Improving a minibinder against an Actinomycetota HIT domain-containing protein

Target, a HIT domain-containing protein from Actinomycetota (possibly a single domain of it): MLERLWAGWRSEYVSGFGPEGNNVPQDGESIFSRILASGLPDDETHIVARGSKCFVILNAYPYASGHCLVLPYRQVANLEDLTDDERNELWLTVRDATLALKTAFAPAGLNVGLNLGAPAGGSVAQHLHVHLVPRWVGDTNFTVAIANTKVLSEPLTTTASRLRAAWPKGSPR

Starting binder, 64 residues: DEVEVYEIGNYLKFIVRIKGKQFELTFDLDSNNLFFYIDVDEVDDVPELFNEAFEEYKKFKEKQ

The site on the target combines a strand, Ala108 to Asn115, a loop beginning at Leu116, and a helical surface that includes Trp91, Arg95, Thr98 and Lys102. The binder's fourth strand pairs with the target strand through backbone hydrogen bonds from residues 32, 34, 36 and 38, while its helix lies against the helical surface. All structures and binding effects here are computed, with no experimental measurements behind them.

Every substitution is in the binder. Each variant is compared with the parent sequence, meaning the best design so far.

1. The variant N32M, L34N, F35V is predicted to be very harmful. In the parent sequence, binder Asn32 and Leu34 pair with target Leu116 and Leu114, and binder Phe35 touches target Glu3. The variant cannot be placed reliably, so its contacts are unknown. Putting polar asparagine among the target's leucines is one plausible cost, though the substitutions cannot be separated.

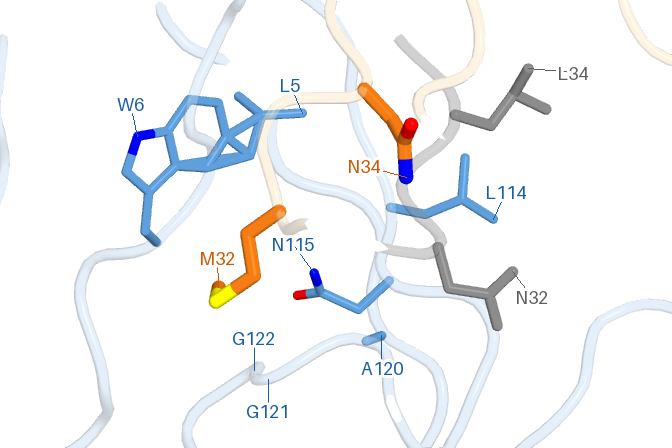
N32M and L34N, laid onto the earlier pose near target Leu114 and Asn115, with old side chains gray, new ones orange and target residues blue. Only one of the repeated predictions is pictured each time, with dashes for its possible hydrogen bonds; a bond that most other predictions lack is treated as absent in the text.

2. Combining Y11F, Y37V and F50W is expected to give a much weaker binder. Position 11 makes no lasting target contact. Valine at strand position 37 still reaches target Arg135 but loses tyrosine's contacts with Gly109 and Leu110, including a hydrogen bond. In the helix, Trp50 adds target Leu79 and Leu114 to the existing Trp91 contact, so a wider footprint at one position does not ensure a better design.

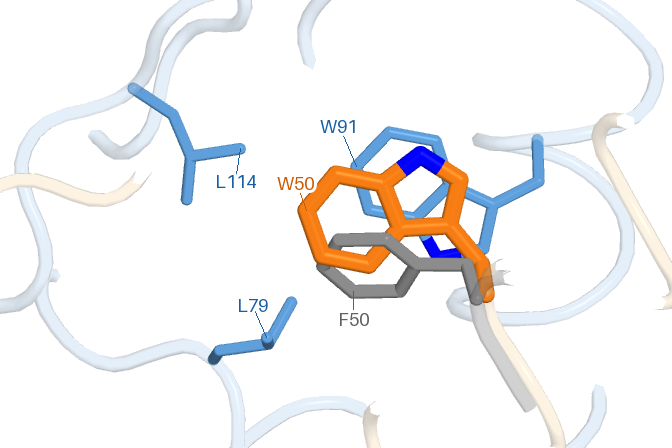
F50W with target Leu79, Trp91 and Leu114.

3. Together, Y11L, F27W and V40L are predicted to be harmless, with no gain either. Binder residue 11 stays clear of the target, and Trp27 covers target Leu116 as phenylalanine did. In the loop, Leu40 keeps most of valine's neighbors but loses target Thr98 and the backbone bond to Ala108. A salt bridge from binder Asp41 to target Lys102 also goes, perhaps offset by a new hydrogen bond from binder Asn51 to target Trp91.

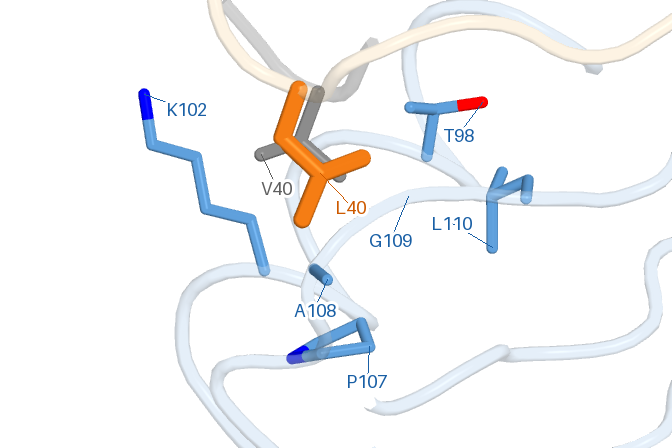
V40L among target Thr98, Lys102, Pro107 and Ala108.

4. The set F27R, S31V, D44E comes out behind in the prediction. Arg27, on the binder's third strand, trades contact with target Leu116 for a salt bridge to Glu80. Binder Leu34 and Tyr57 also leave that leucine, and binder Lys58 approaches the like-charged target Arg87. Val31 only grazes the target loop, and Glu44 preserves the salt bridge to target Arg95. The new charge pair probably fails to repay the lost nonpolar cover.

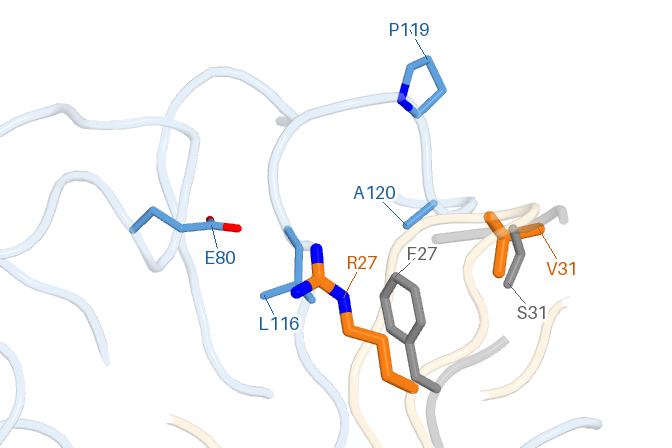
S31V and F27R near target Glu80, Leu116 and Pro119.

5. With L34Y, F36L and F50W, binding is predicted to be severely impaired. The original binder side chains meet target Leu114 and Leu116 from position 34, Val112 from 36 and Trp91 from 50. No dependable arrangement emerges for the variant. Enlarging two residues may crowd the space between binder strand and helix, but this is only an inference.

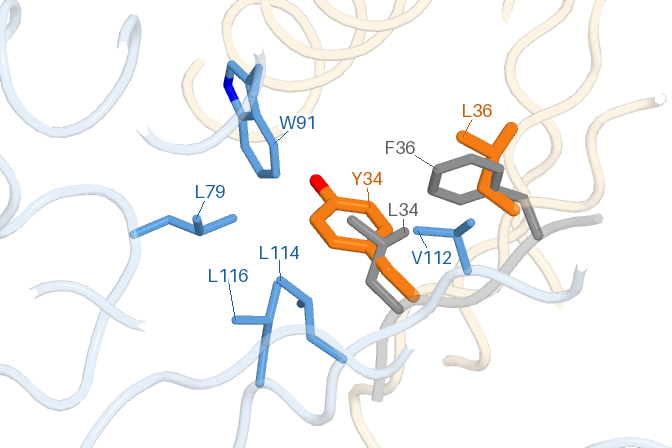
L34Y and F36L with target Trp91, Val112, Leu114 and Leu116.

6. The strand substitutions N32I, L34Y and F35K come out far behind in the prediction. They remove a polar side chain beside target Leu116, enlarge the residue against target Leu114, and replace an aromatic ring with a charge. The placement is again uncertain. Every variant that replaces binder Leu34 has failed this way, which suggests that leucine matters, although it is never changed alone.

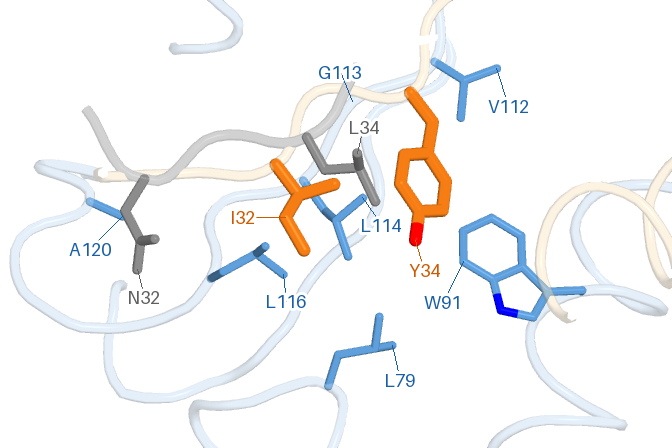
N32I and L34Y, laid onto the earlier pose near target Leu114 and Leu116.

7. F35W alone is predicted to improve binding. Where phenylalanine touched only target Glu3, tryptophan reaches target Trp9, Asn111, Val112, Gly113 and His131. The larger ring probably covers more of the surface beside the paired strands, outweighing the loss of some hydrogen bonds from binder Asn32 and Asn33. This variant becomes the parent sequence.

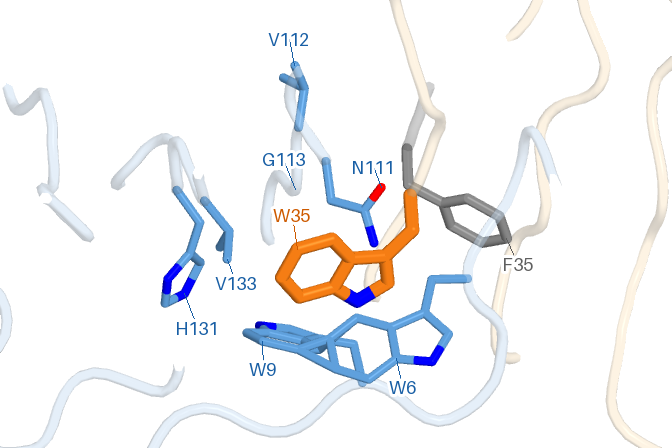
F35W with target Trp9, Asn111, Val112, Gly113 and His131.

8. The combination F23R, D28E, F50P is predicted to be strongly harmful. Binder residue 23 makes no lasting target contact either way, while Glu28 loses aspartate's salt bridge to target Arg10. Pro50 keeps target Trp91 but no longer reaches Leu114, and binder Val46 and Pro47 lose their hold on that tryptophan. Proline within a helix lacks a backbone hydrogen-bond donor, so distortion may contribute.

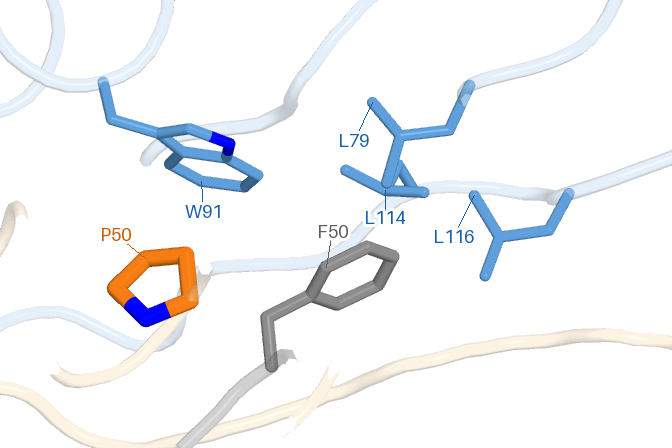
F50P near target Trp91 and Leu114.

9. N32M is predicted to leave binding about the same. The backbone pairing with target Leu116 survives, and a hydrogen bond to the backbone of target Ala118 becomes a nonpolar contact with that residue. The trade appears even, suggesting that this substitution alone does not account for the first variant's result.

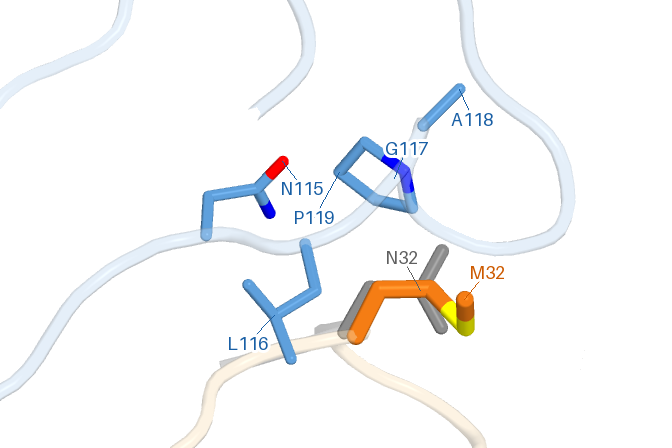
N32M beside target Leu116 and Ala118.

10. V43Y comes out level in the prediction. Near the start of the binder helix, tyrosine retains target Arg95 and Thr98 and exchanges Val94 for Leu99. Contacts elsewhere are both gained and lost. The position seems to have room for a large ring without rewarding it.

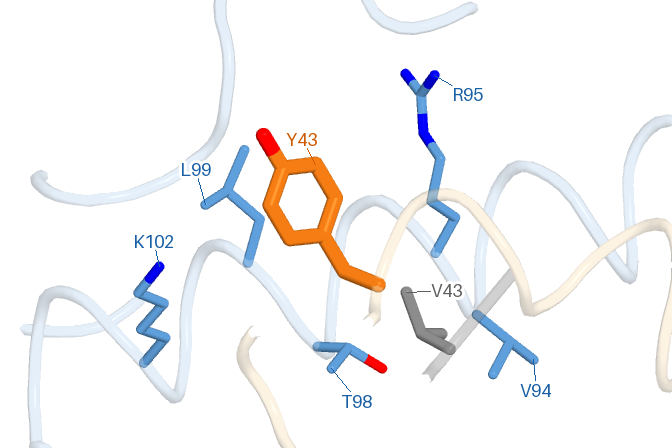
V43Y with target Val94, Arg95, Thr98 and Leu99.

11. P47A is expected to make a weaker binder. Alanine touches target Trp91 just as proline did from this helix position. Binder Val43 loses target Val94, but hydrogen bonds to target Asn115 appear, so the contacts offer no clear explanation.

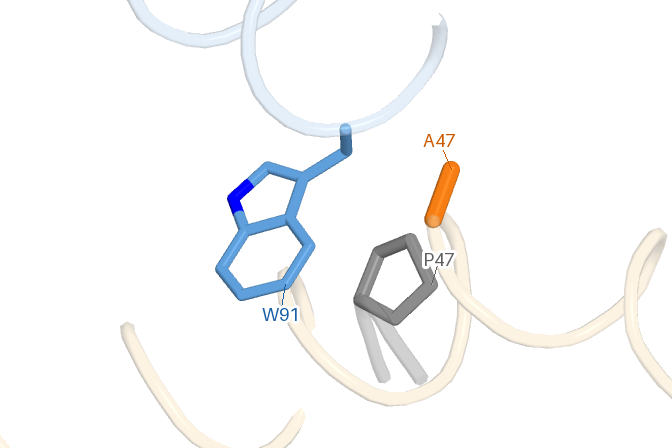
P47A against target Trp91.

12. F50K is predicted to impair binding greatly. Lysine still meets target Trp91 but loses Leu114, and the binder shifts position. This single substitution implicates position 50 directly: a flexible, charged chain is probably a poor replacement for a flat ring in this nonpolar patch.

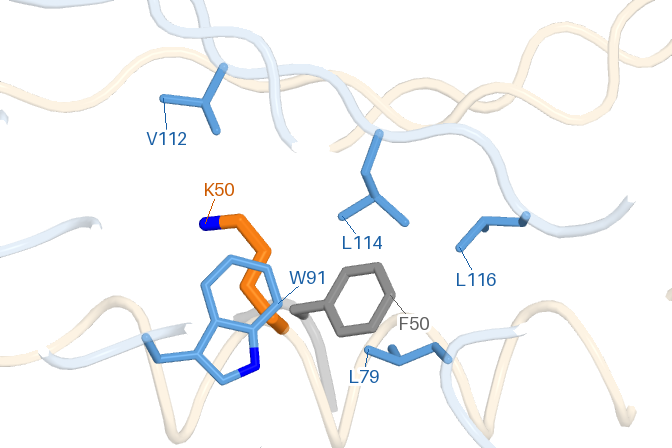
F50K with target Trp91, Val112 and Leu114.

13. The variant S31T, F36V, D39P is predicted to be neutral. Thr31 gains a backbone hydrogen bond with target Asn115. Val36 gives up side-chain contact with target Val112 but keeps the backbone pairing, and Pro39 skims target Ala108 and Gly109 as aspartate did. Strand pairing evidently does not need a ring at position 36. The parent sequence remains the F35W design.

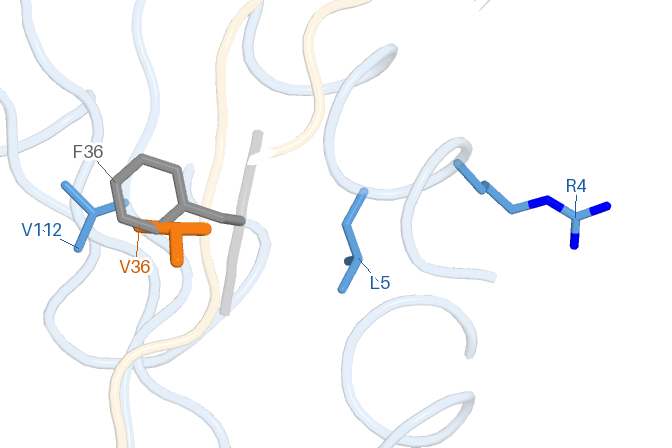
F36V near target Arg4, Leu5 and Val112.

14. F50W, now on its own, is predicted to be harmful. Tryptophan touches target Trp91 but, unlike in variant 2, misses Leu114. Binder Ile38 also loses target Val112, and binder Trp35 loses target His131. Since neither Trp50 model fares well, the larger ring may simply fit less well than phenylalanine.

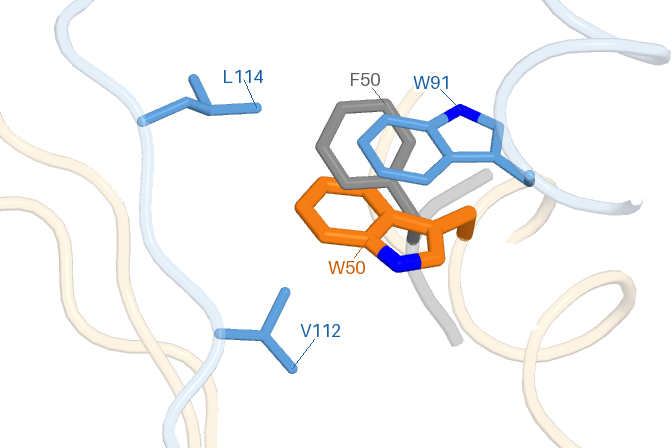
F50W with target Trp91, Val112 and Leu114, the old binder laid onto the new pose.

15. Together, E42Y, D44E and P47F come out behind in the prediction. Binder loop residue 42 stays off the target, and Glu44 keeps the salt bridge to target Arg95. Phe47 adds target Asn88 and Leu92 to Trp91, but the binder moves, and its Trp35 loses target Val112, Gly113 and His131. Extra bulk under the helix may be disturbing the fit along the strand.

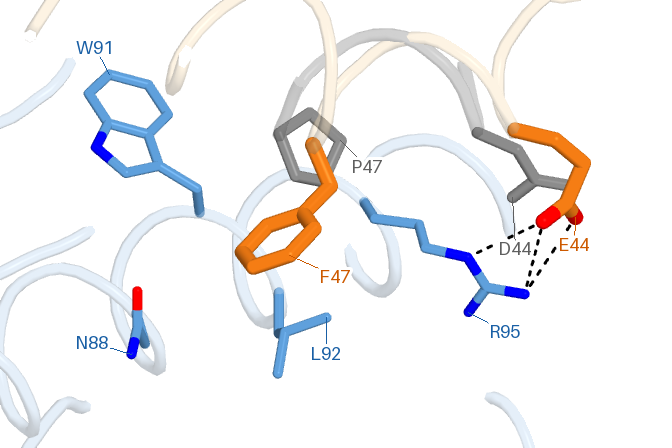
P47F and D44E with target Asn88, Trp91, Leu92 and Arg95, the old binder laid onto the new pose.

16. The set E24R, Y37F, E42D is predicted to impair binding. Binder positions 24 and 42 make no persistent target contact, and Phe37 keeps tyrosine's contacts with target Gly109, Leu110 and Arg135. The binder helix loses some contact with target Trp91, Val94 and Leu114, but nothing ties this to a particular substitution.

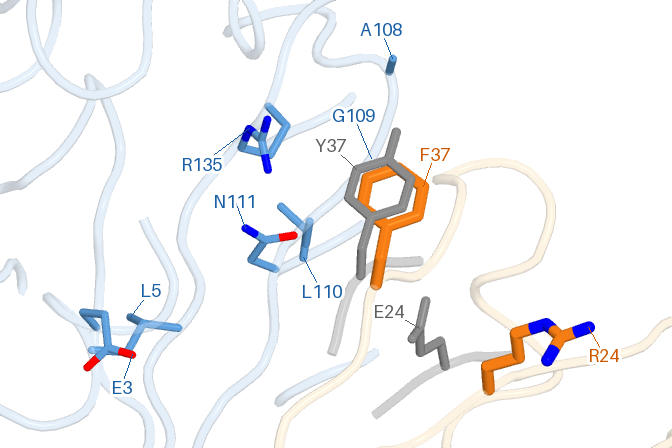
Y37F and E24R, with target Gly109, Leu110 and Arg135.

17. The variant N33D, F36V, P47G is expected to be a stronger binder. On the strand, Asp33 forms a hydrogen bond with target Asn115, which asparagine merely touched, and Val36 keeps only its backbone pairing with target Val112. In the helix, Gly47 hardly reaches target Trp91. Binder Ser31 and Asn32 gain hydrogen bonds to target Asn115 and Gly117. A better-anchored strand end could contribute, but similar Asn115 bonds appear in losing variants, and no substitution can be credited individually. All three join Trp35 in the parent sequence.

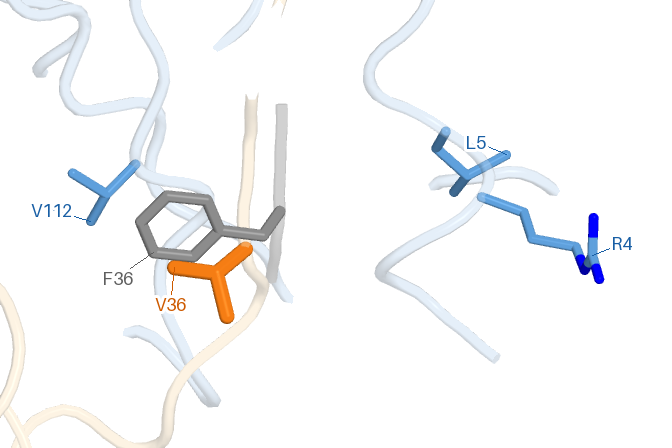
F36V beside target Val112, with Arg4 and Leu5.

18. F27L, D30R and N32M together are predicted to make little difference. Leu27 maintains the nonpolar contact with target Leu116, and binder loop residue 30 stays clear of the target. Met32 keeps its backbone pairing and trades a hydrogen bond to target Gly117 for side-chain contact with Leu116. Binder positions 27 and 32 both appear to accept some variety.

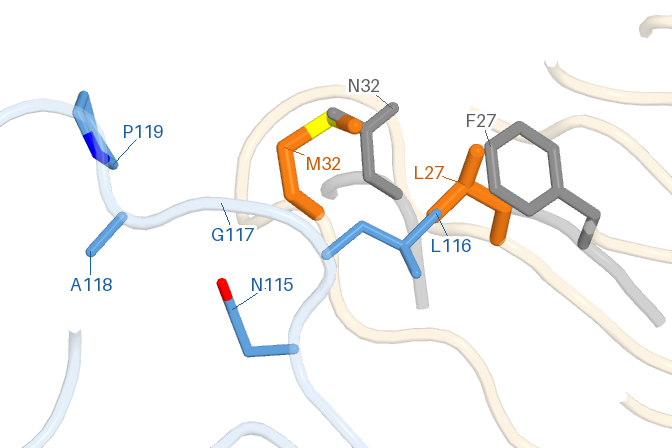
N32M and F27L near target Leu116 and Gly117.

19. D39P alone is predicted to be harmless but no help. Either loop residue only brushes target Ala108 and Gly109. Neighboring binder Val40 gains a backbone bond to target Ala108 but loses Thr98, among other small losses. The changes appear to cancel, and the parent sequence is kept.

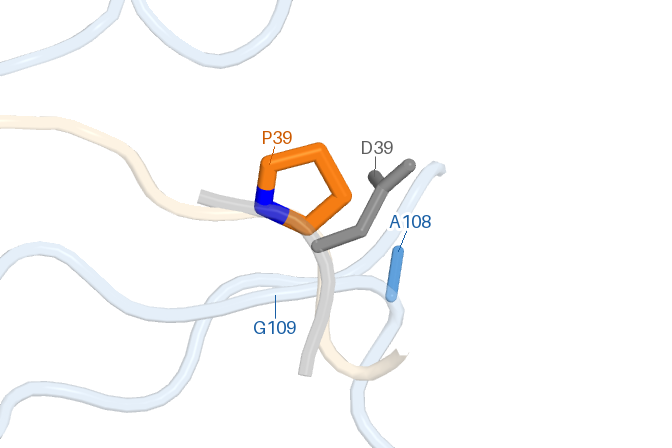
D39P beside target Ala108 and Gly109.

The best design is variant 17, which carries N33D, F35W, F36V and P47G and comes out far ahead of the starting binder in the prediction, with a confidently modelled interface.

Final binder: DEVEVYEIGNYLKFIVRIKGKQFELTFDLDSNDLWVYIDVDEVDDVGELFNEAFEEYKKFKEKQ

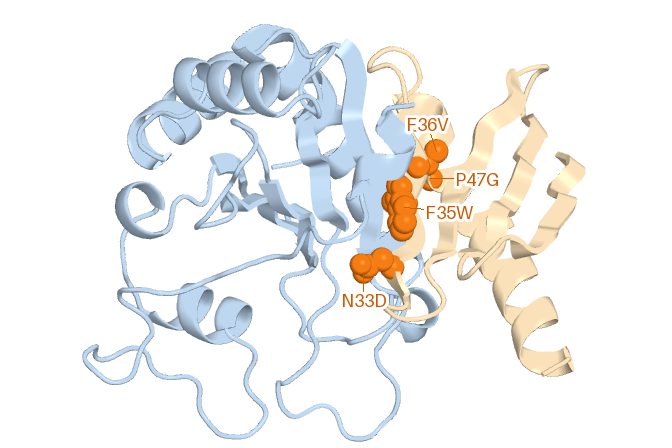
The final complex, with the target pale blue, the binder pale orange and the side chains that differ from the start as orange spheres.

For this target, the predictions favor an intact strand pairing from binder positions 32, 34, 36 and 38 to target Leu116, Leu114, Val112 and Leu110. Along that strand they favor leucine at 34, tyrosine at 37 and tryptophan at 35. The tryptophan is the only gain isolated to one substitution, although its contacts vary between models and are not a steady feature of the final one. Asp33, Val36 and Gly47 are supported only as a set.

The predictions also favor a nonpolar cluster over target Trp91, Val112, Leu114 and Leu116. It centers on binder Phe50, with support from Ile38, Val46, Phe54, Tyr57 and a hydrophobic residue at 27. At the edge, the final model has binder Val40 and Val43 against the target helix, and acidic residues at 41 and 44 paired with target Lys102 and Arg95. Binder positions 32, 39 and 43 tolerate the single substitutions tried. The changes to avoid are replacing Phe50 with a charged, helix-breaking or larger residue, putting alanine at 47 and, on the weaker evidence of combined substitutions, replacing Leu34, adding bulk at 47 or placing a charge at 27.